# A nanobody against a helical face of a DUF3263 protein

The starting design is a nanobody modelled against a mostly helical surface of a DUF3263 domain-containing protein from Mycolicibacterium. All structures and binding effects described here are computed, and none has been measured.

Target sequence: MATLNDLEQRMLDLEREDWSTSPGGKELAIRERLGLRVMRYYQLLNRLITTEAALAYDPITVNRLLRIRDRRHEAREKARA

Starting nanobody: QVQLQESGGGLVQPGGSLRLSCAASGTISSIKAMGWYRQAPGKERELVASILRSGKLYYAESVEGRFTISRDNVKNTLYLQMNSLKPEDTAMYYCRDIFGLSWGQGTQVTVSS

Co-folded model of the target and the binder:
């Protein structure tokens, strides 16, 4: 099983933090701590959370992110019906 | 498509044991990780235990040492052995292909004196 590189671990560590009261702070952290544009960060994150390596590294965080994906998918399916 | 059917729930006294089963069918070769989740009344579903295709295990802190996840690749069945059950383990328990999109019906576990 492949392991996560440093950036991937730092992305999940950042997601593990509670940003519910500071969403602008999260975007700043993405830029300042990771050196990524916000759009690129989410492109990478969306691919990362469907990997065995990510689930092995932080099952709680990955599971939460997958459920958010699930809710977004359900919402899009309902909007198209 | 993968179909999952949970069974083995029931009513048990504190300190008791139950073994949940999850029969998998369909395109099961695509499953990378399986897990058990639970949802108590008024709470969100939480991951209880998972097993990766590699065999790597995860347990939530609240169940570590009491619950054991395992699988039988001949029967295509996932198990959750639950020992030393407590009232706070009362919940609907779901088996899931972790990367999949759908949930099954679940099986109810009630721990009550």
């Amino acid at each position: 099983m492949a392991t996560l590189n440093d950036l991937e671990q730092r992305m999940l560590d950042l997601e593990r933090e509670d940003w519910s009261t500071s969403p602008g702070g999260k975007e700043l952290a993405i830029r300042e701590r990771l050196g990524l544009r916000v759009m690129r960060y989410y492109q990478l994150l969306n691919r990362l959370i469907t990997t065995e390596a990510a689930l092995a590294y932080d099952p709680i965080t990955v599971n939460r992110l997958l459920r958010i994906r699930d809710r977004r998918h359900e919402a899009r399916e309902k909007a198209r019906a | 498509q993968v179909q999952l059917q949970e069974s083995g729930g029931g009513l048990v006294q504190p300190g008791g044991s139950l073994r949940l089963s999850c029969a998998a069918s369909g395109t099961i070769s695509s499953i990378k990780a399986m897990g058990w989740y639970r949802q108590a009344p008024g709470k969100e579903r939480e991951l209880v235990a998972s097993i990766l295709r590699s065999g790597k295990l995860y347990y939530a802190e609240s169940v570590e040492g009491r619950f054991t996840i395992s699988r039988d690749n001949v029967k295509n069945t996932l198990y959750l052995q639950m020992n030393s059950l407590k009232p706070e383990d009362t919940a609907m328990y779901y088996c899931r292909d972790i990367f999949g999109l759908s949930w099954g019906q679940g099986t109810q576990v009630t721990v009550s004196s």

Residues are numbered sequentially along each chain, without an antibody numbering scheme. The binder's CDR2 lies across target L55, A56 and P59, with a salt bridge from binder R53 to target E52. CDR3 reaches from target T50 to H73 and hydrogen-bonds through backbone to target R69. Framework residues meet target N63 and R67. Each trial mutates the running best, initially this design.

## The tip of CDR3

The first trial is F99L/G100S. Binder F99 rests against target T50, T51, E52, L55 and L66, and both it and G100 make backbone hydrogen bonds with target R69. Variant F99L/G100S, scored against the target, shows a predicted loss in affinity. No reliable pose emerges. Leucine may fill the site less well, or serine may constrain the loop.

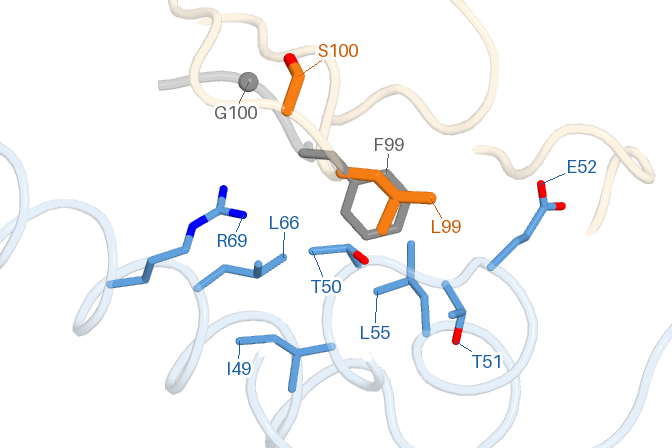
F99L/G100S near target T50, L55, L66 and R69, with old side chains gray, new ones orange and target residues blue. Only one of the repeated predictions is pictured each time, with dashes for its possible hydrogen bonds; the discussion ignores those that don't recur across predictions.

F99N changes only the binder's ring, which lies between the target's threonines and leucines. Once F99N is made, the modelled interaction is severely undermined. The binder cannot be placed with confidence, probably because a small polar amide is a poor substitute for a broad nonpolar surface.

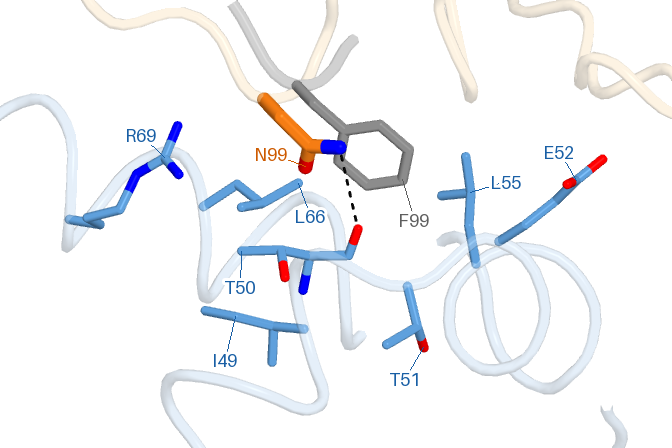
F99N with target T50, T51, L55 and L66.

## CDR2 and CDR3 around target L55

Y58I/G100D replaces binder Y58, which touches target P59 and I60, and G100, which bonds to target R69. The predicted outcome is a gain in binding, and this variant becomes the running best. I58 contacts target L55 and P59, while D100 keeps the backbone bond. Binder R53 adds a backbone hydrogen bond to target E52, but Y37 leaves target N63 and F99 loses target L55. Isoleucine may suit this nonpolar patch, although the trial cannot apportion credit.

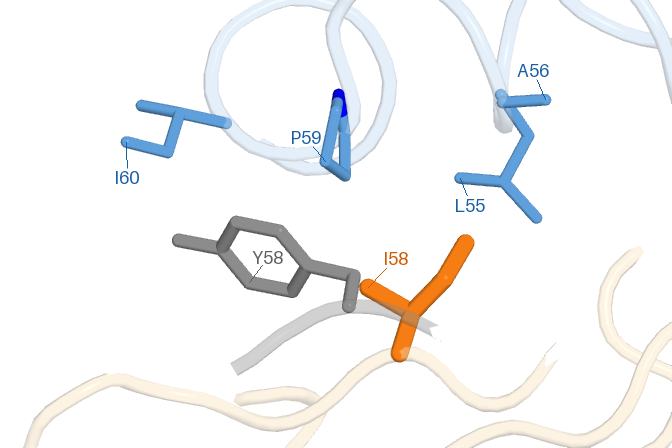
Y58I with target L55, A56, P59 and I60.

L52M/I98L alters binder L52, now against target E52, L55 and A56, and I98, against target L55. The variant should bind less tightly than the running best. M52 loses target L55, and L98 only grazes target L55, L66 and R69. Looser nonpolar packing may outweigh a new salt bridge between binder R45 and target E74.

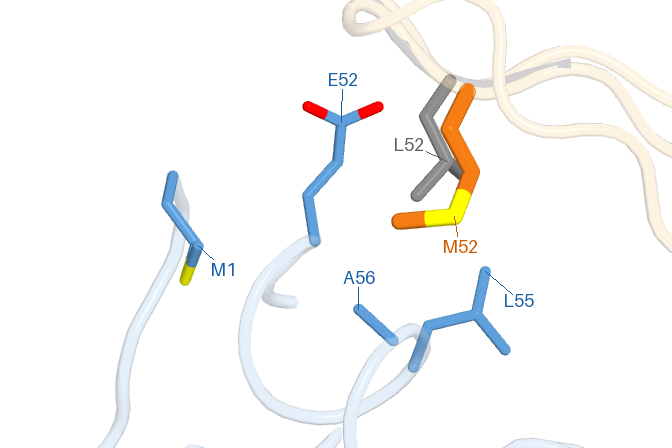
L52M with target M1, E52, L55 and A56.

In K56M/I98V, the original binder K56 lies against target A56 and hydrogen-bonds to its backbone, while I98 contacts target L55. Computed scoring places the variant above the running best, and both mutations are carried forward. M56 keeps the packing without the hydrogen bond, and V98 only brushes target L55, L66 and R69. The contacts do not explain the gain, though an uncharged side chain may sit more easily against alanine.

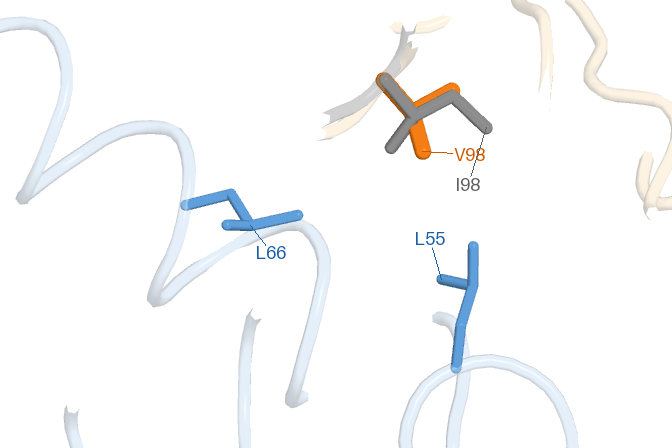
I98V with target L55 and L66.

V98D puts a charge where the binder's valine skims target L55, L66 and R69. With V98D in place, predicted binding is far weaker than for the running best. There is no dependable pose. Even a position with little contact can be sheltered from water, and burying a carboxylate beside leucines is likely to be costly.

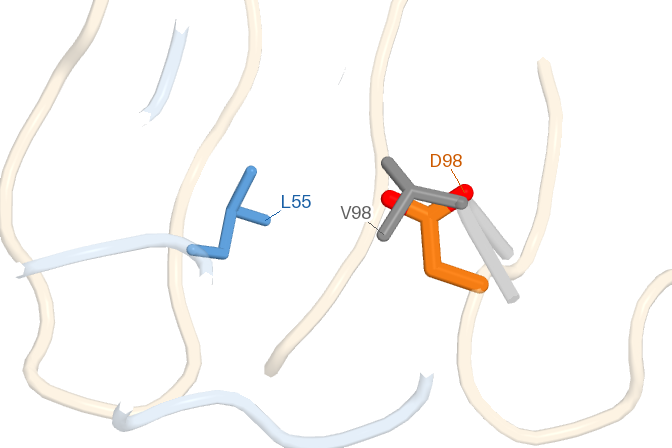
V98D near target L55, with the variant laid onto the earlier design's pose.

R53L/I58A changes binder R53, which forms a salt bridge and a backbone hydrogen bond with target E52, and I58, which covers target L55 and P59. Scored against the target, the variant shows a predicted loss in affinity. L53 hardly reaches target E52, and A58 retains only target P59. Binder L52 and S54 also lose target E52, while K32 gains it. Alanine may be too short to span the patch, but either mutation could contribute.

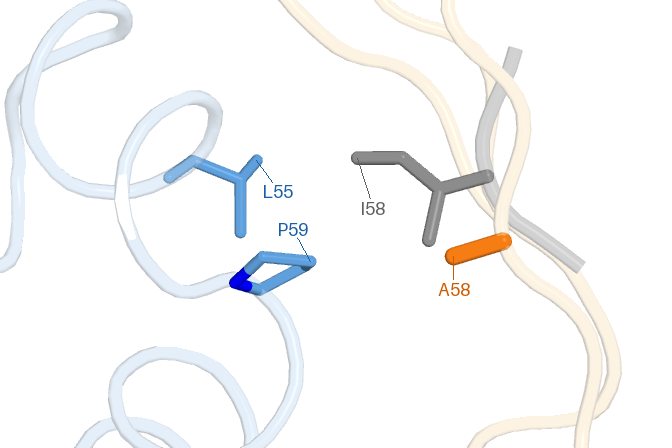
I58A with target L55 and P59.

R53K/F99H exchanges the binder arginine paired with target E52 and the ring seated among target T50, T51, E52, L55 and L66. Once both mutations are made, the predicted interaction is badly weakened. No trustworthy pose is found. Lysine preserves the charge, so the smaller, more polar histidine is the likelier cause, though it is not tested alone.

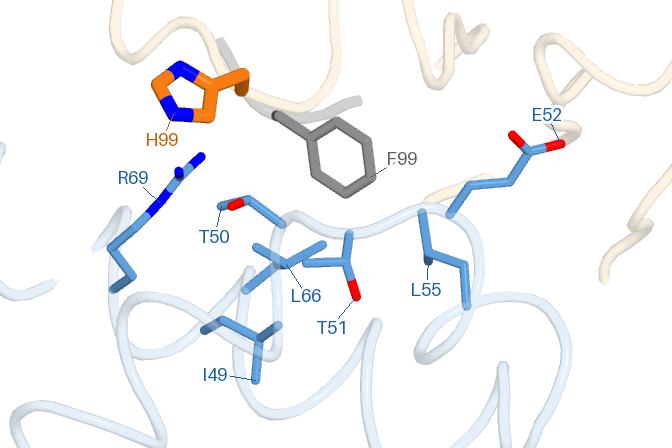
F99H with target T50, E52, L55 and L66.

D100G restores the binder's glycine at a position whose only contact is the backbone bond to target R69. The computed outcome is a gain in binding, giving a new running best. The bond persists, so contacts offer no explanation; glycine may simply ease the loop's turn. The result also suggests that the earlier gain from Y58I/G100D came from the isoleucine.

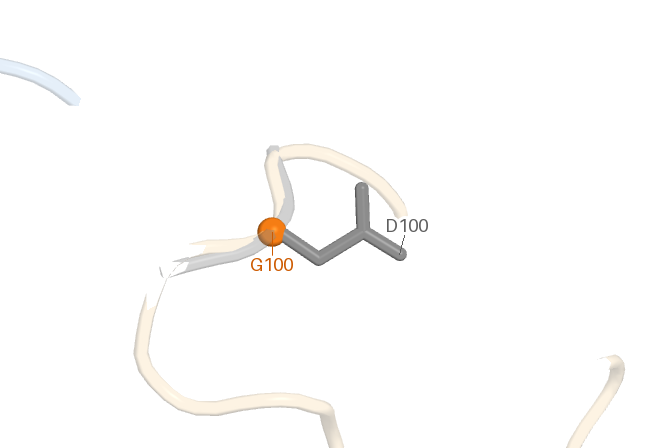
D100G, with no target residue close enough to be drawn.

## From target E52 to D70

L52I/R96E alters binder L52, on target L55 and A56, and R96, which forms a salt bridge with target D70 while lying near the like charge of target R69. The variant should bind far less tightly than the running best. Its placement is uncertain. Glutamate could be repelled by target D70, and isoleucine's earlier branch could disturb packing; the two effects are not separated.

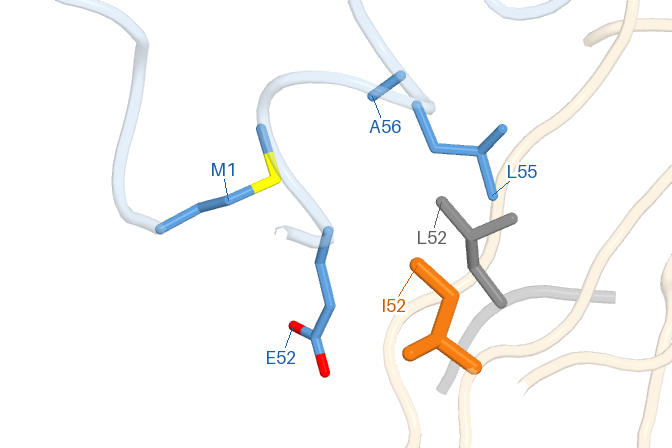
L52I with target M1, E52, L55 and A56.

F99Y adds a hydroxyl to the binder ring that now contacts target T50, T51, L55 and L66. Computed scoring places F99Y far below the running best. The model yields no secure pose. Aromatic character is apparently not enough, and the site may lack room or a polar partner for the hydroxyl.

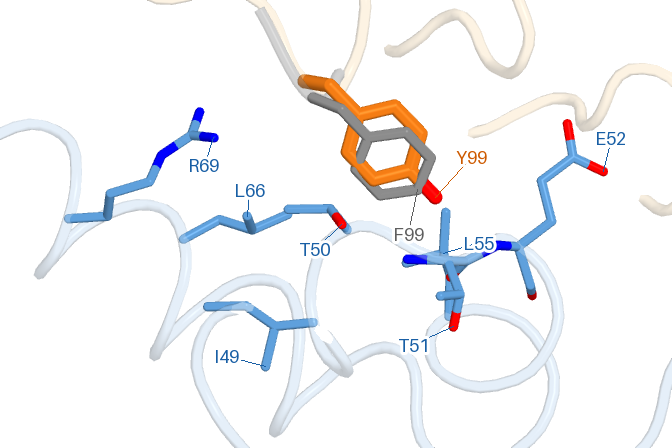
F99Y with target I49, T50, L55 and L66.

R96P/F99D replaces both the binder's partner for target D70 and its ring against target T50, T51, L55 and L66. With these mutations in place, modelled binding is much weaker. No convincing pose remains. Proline cannot form the salt bridge and may distort the loop, while aspartate would bring charge into a largely nonpolar site.

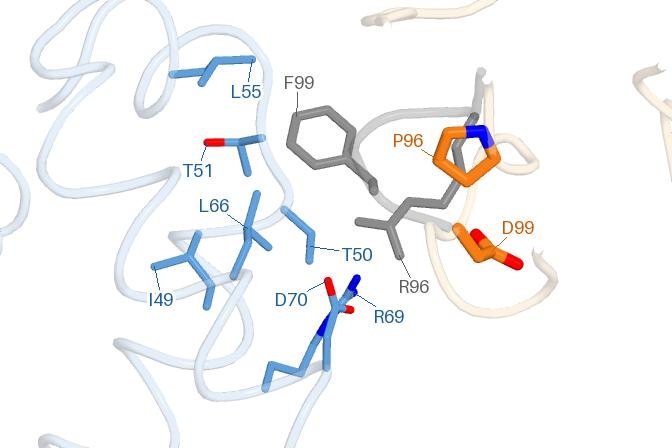
R96P/F99D near target T50, L55, L66 and D70, with the variant laid onto the earlier design's pose.

R53D reverses the charge of the binder residue that lies against target E52 and forms a salt bridge with it. Scored against the target, R53D shows essentially no change in predicted affinity, and the running best stays. D53 makes a backbone hydrogen bond with target E52 despite their like charges. Binder E44 gains target R67 and F99 gains target E52, while L47 loses target N63. The salt bridge seems dispensable, perhaps because water screens it or the shifted contacts compensate.

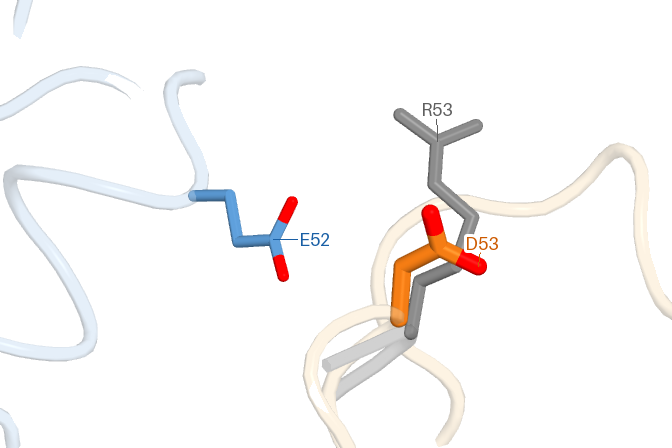
R53D with target E52.

## The flanks near target H73 and L55

A33V/L101I changes binder A33 in CDR1, which scarcely meets target L55, and L101, which lies on target R69 and H73. Once A33V/L101I is made, the modelled interaction is undermined. I101 keeps the same partners, and both V33 and binder F99 now touch target E52. These contacts do not account for the loss, although side chains that branch close to the backbone may fit less comfortably.

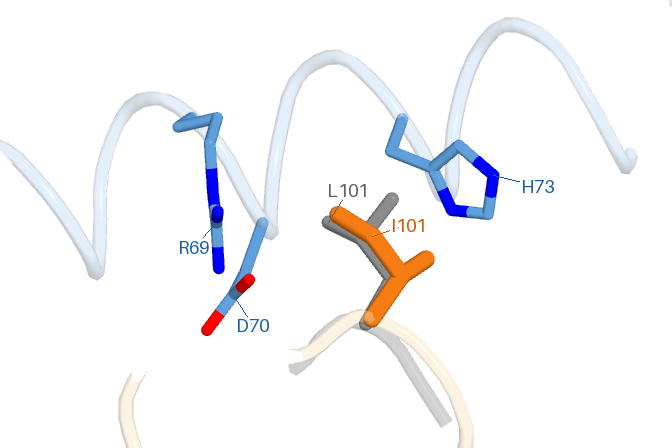
L101I with target R69, D70 and H73.

F99H/L101N replaces the binder ring beside target L55 and L66 and the leucine on target R69 and H73. The predicted outcome is a large loss of binding. The pose is unresolved. Both replacements are more polar and probably give up hydrophobic burial, echoing the other variant containing H99.

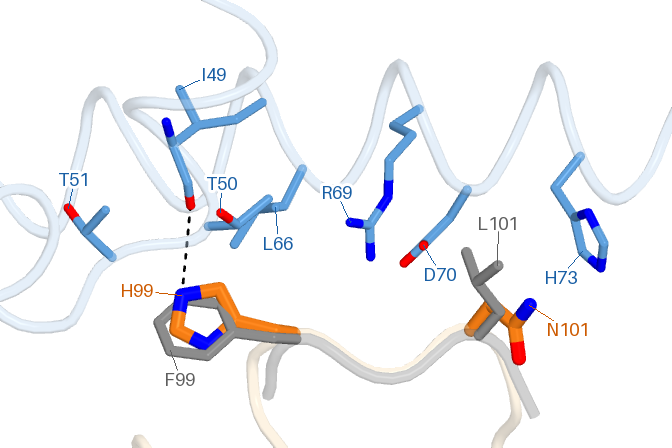
F99H/L101N with target T50, L66, R69 and H73.

F99I/L101M puts nonpolar side chains at the same binder positions, where F99 covers target T50, T51, L55 and L66 and L101 covers target R69 and H73. The variant should bind much less tightly than the running best. M101 retains its partners, but I99 keeps only target T50 and the backbone bond to R69. Binder I58 loses target L55, while Y37 and V98 gain hydrogen bonds with target R67. Hydrophobicity without the ring's shape seems insufficient.

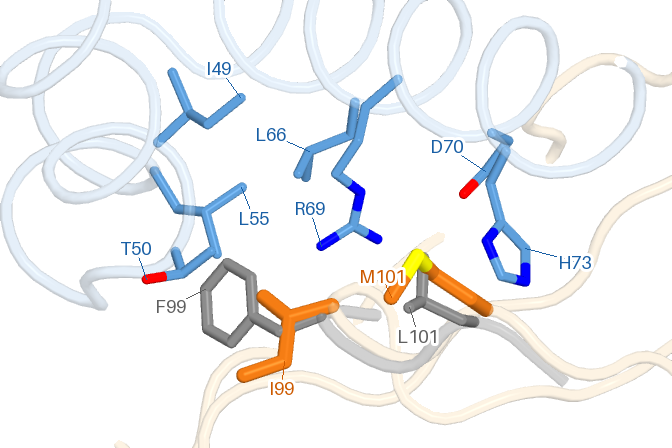
F99I/L101M with target T50, L55, L66, R69 and H73.

A33M/L101Y enlarges binder A33, at the fringe of target L55, and L101, against target R69 and H73. Computed scoring puts the pair well below the running best. No pose can be assigned confidently. Crowding is plausible at either position.

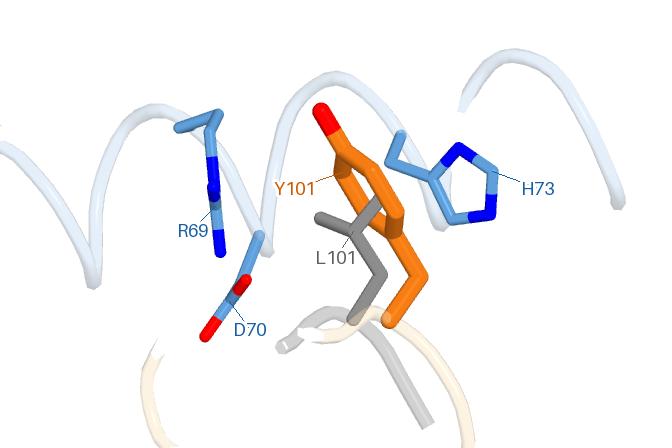
L101Y with target R69, D70 and H73.

## The two sides of target L55

I58E introduces a charge where the binder's isoleucine bridges target L55 and P59. With I58E in place, predicted binding is far weaker than for the running best. E58 keeps target P59 but loses L55, while binder F99 picks up target E52. This single mutation supports the inference that the patch favors a nonpolar side chain able to reach target L55.

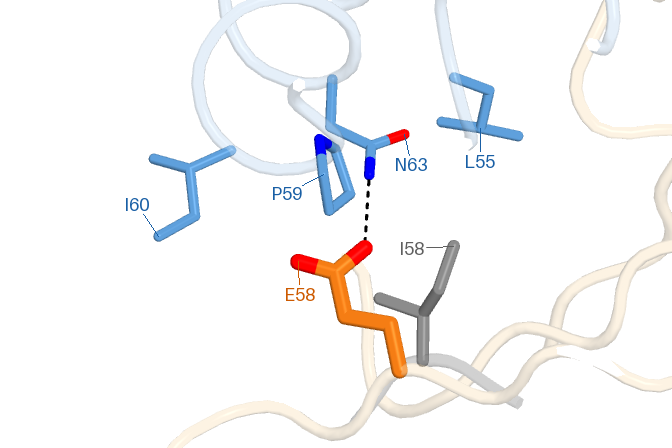
I58E with target L55, P59, I60 and N63.

F99P substitutes proline for the binder ring on target T50, T51, L55 and L66. Scored against the target, F99P shows a large predicted loss in affinity. P99 retains only target T50 and the backbone bond to R69. Since that bond survives, the missing side-chain packing is the likely cause.

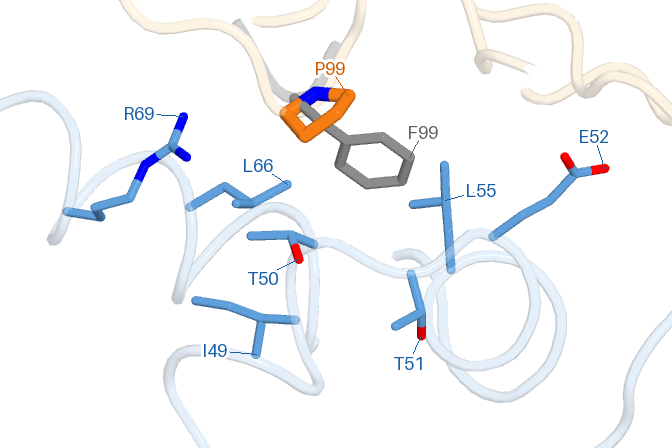
F99P with target T50, T51, L55, L66 and R69.

## The whole interface

The best design overall is the one reached with D100G, differing from the start by K56M/Y58I/I98V. It is predicted to bind far better than the starting design, with a confidently modelled interface.

Final nanobody: QVQLQESGGGLVQPGGSLRLSCAASGTISSIKAMGWYRQAPGKERELVASILRSGMLIYAESVEGRFTISRDNVKNTLYLQMNSLKPEDTAMYYCRDVFGLSWGQGTQVTVSS

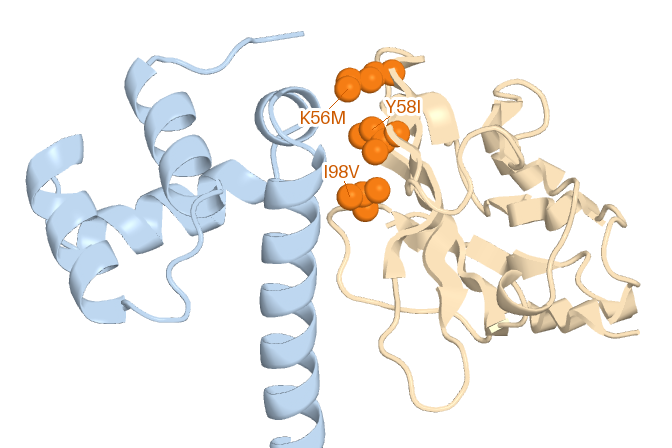
The final complex, with the target pale blue, the binder pale orange and side chains that differ from the start as orange spheres.

The predictions favor nonpolar coverage of the target surface around L55. Binder position 99 needs phenylalanine against target T50, T51, L55 and L66, since every variant replacing it fares worse, even with tyrosine. Position 58 favors isoleucine across target L55 and P59, and position 100 favors glycine over aspartate in the loop that bonds to target R69.

Paired mutations give less direct support for binder M56 on target A56, a small nonpolar V98, L52 on target L55 and A56, and L101 on target R69 and H73. They also favor keeping binder A33 small and R96 opposite target D70. Binder position 53, by contrast, tolerates a charge reversal.

The predictions argue against acidic side chains at binder positions 58 and 98, any change to the ring at 99, and trading nonpolar packing for peripheral salt bridges or hydrogen bonds.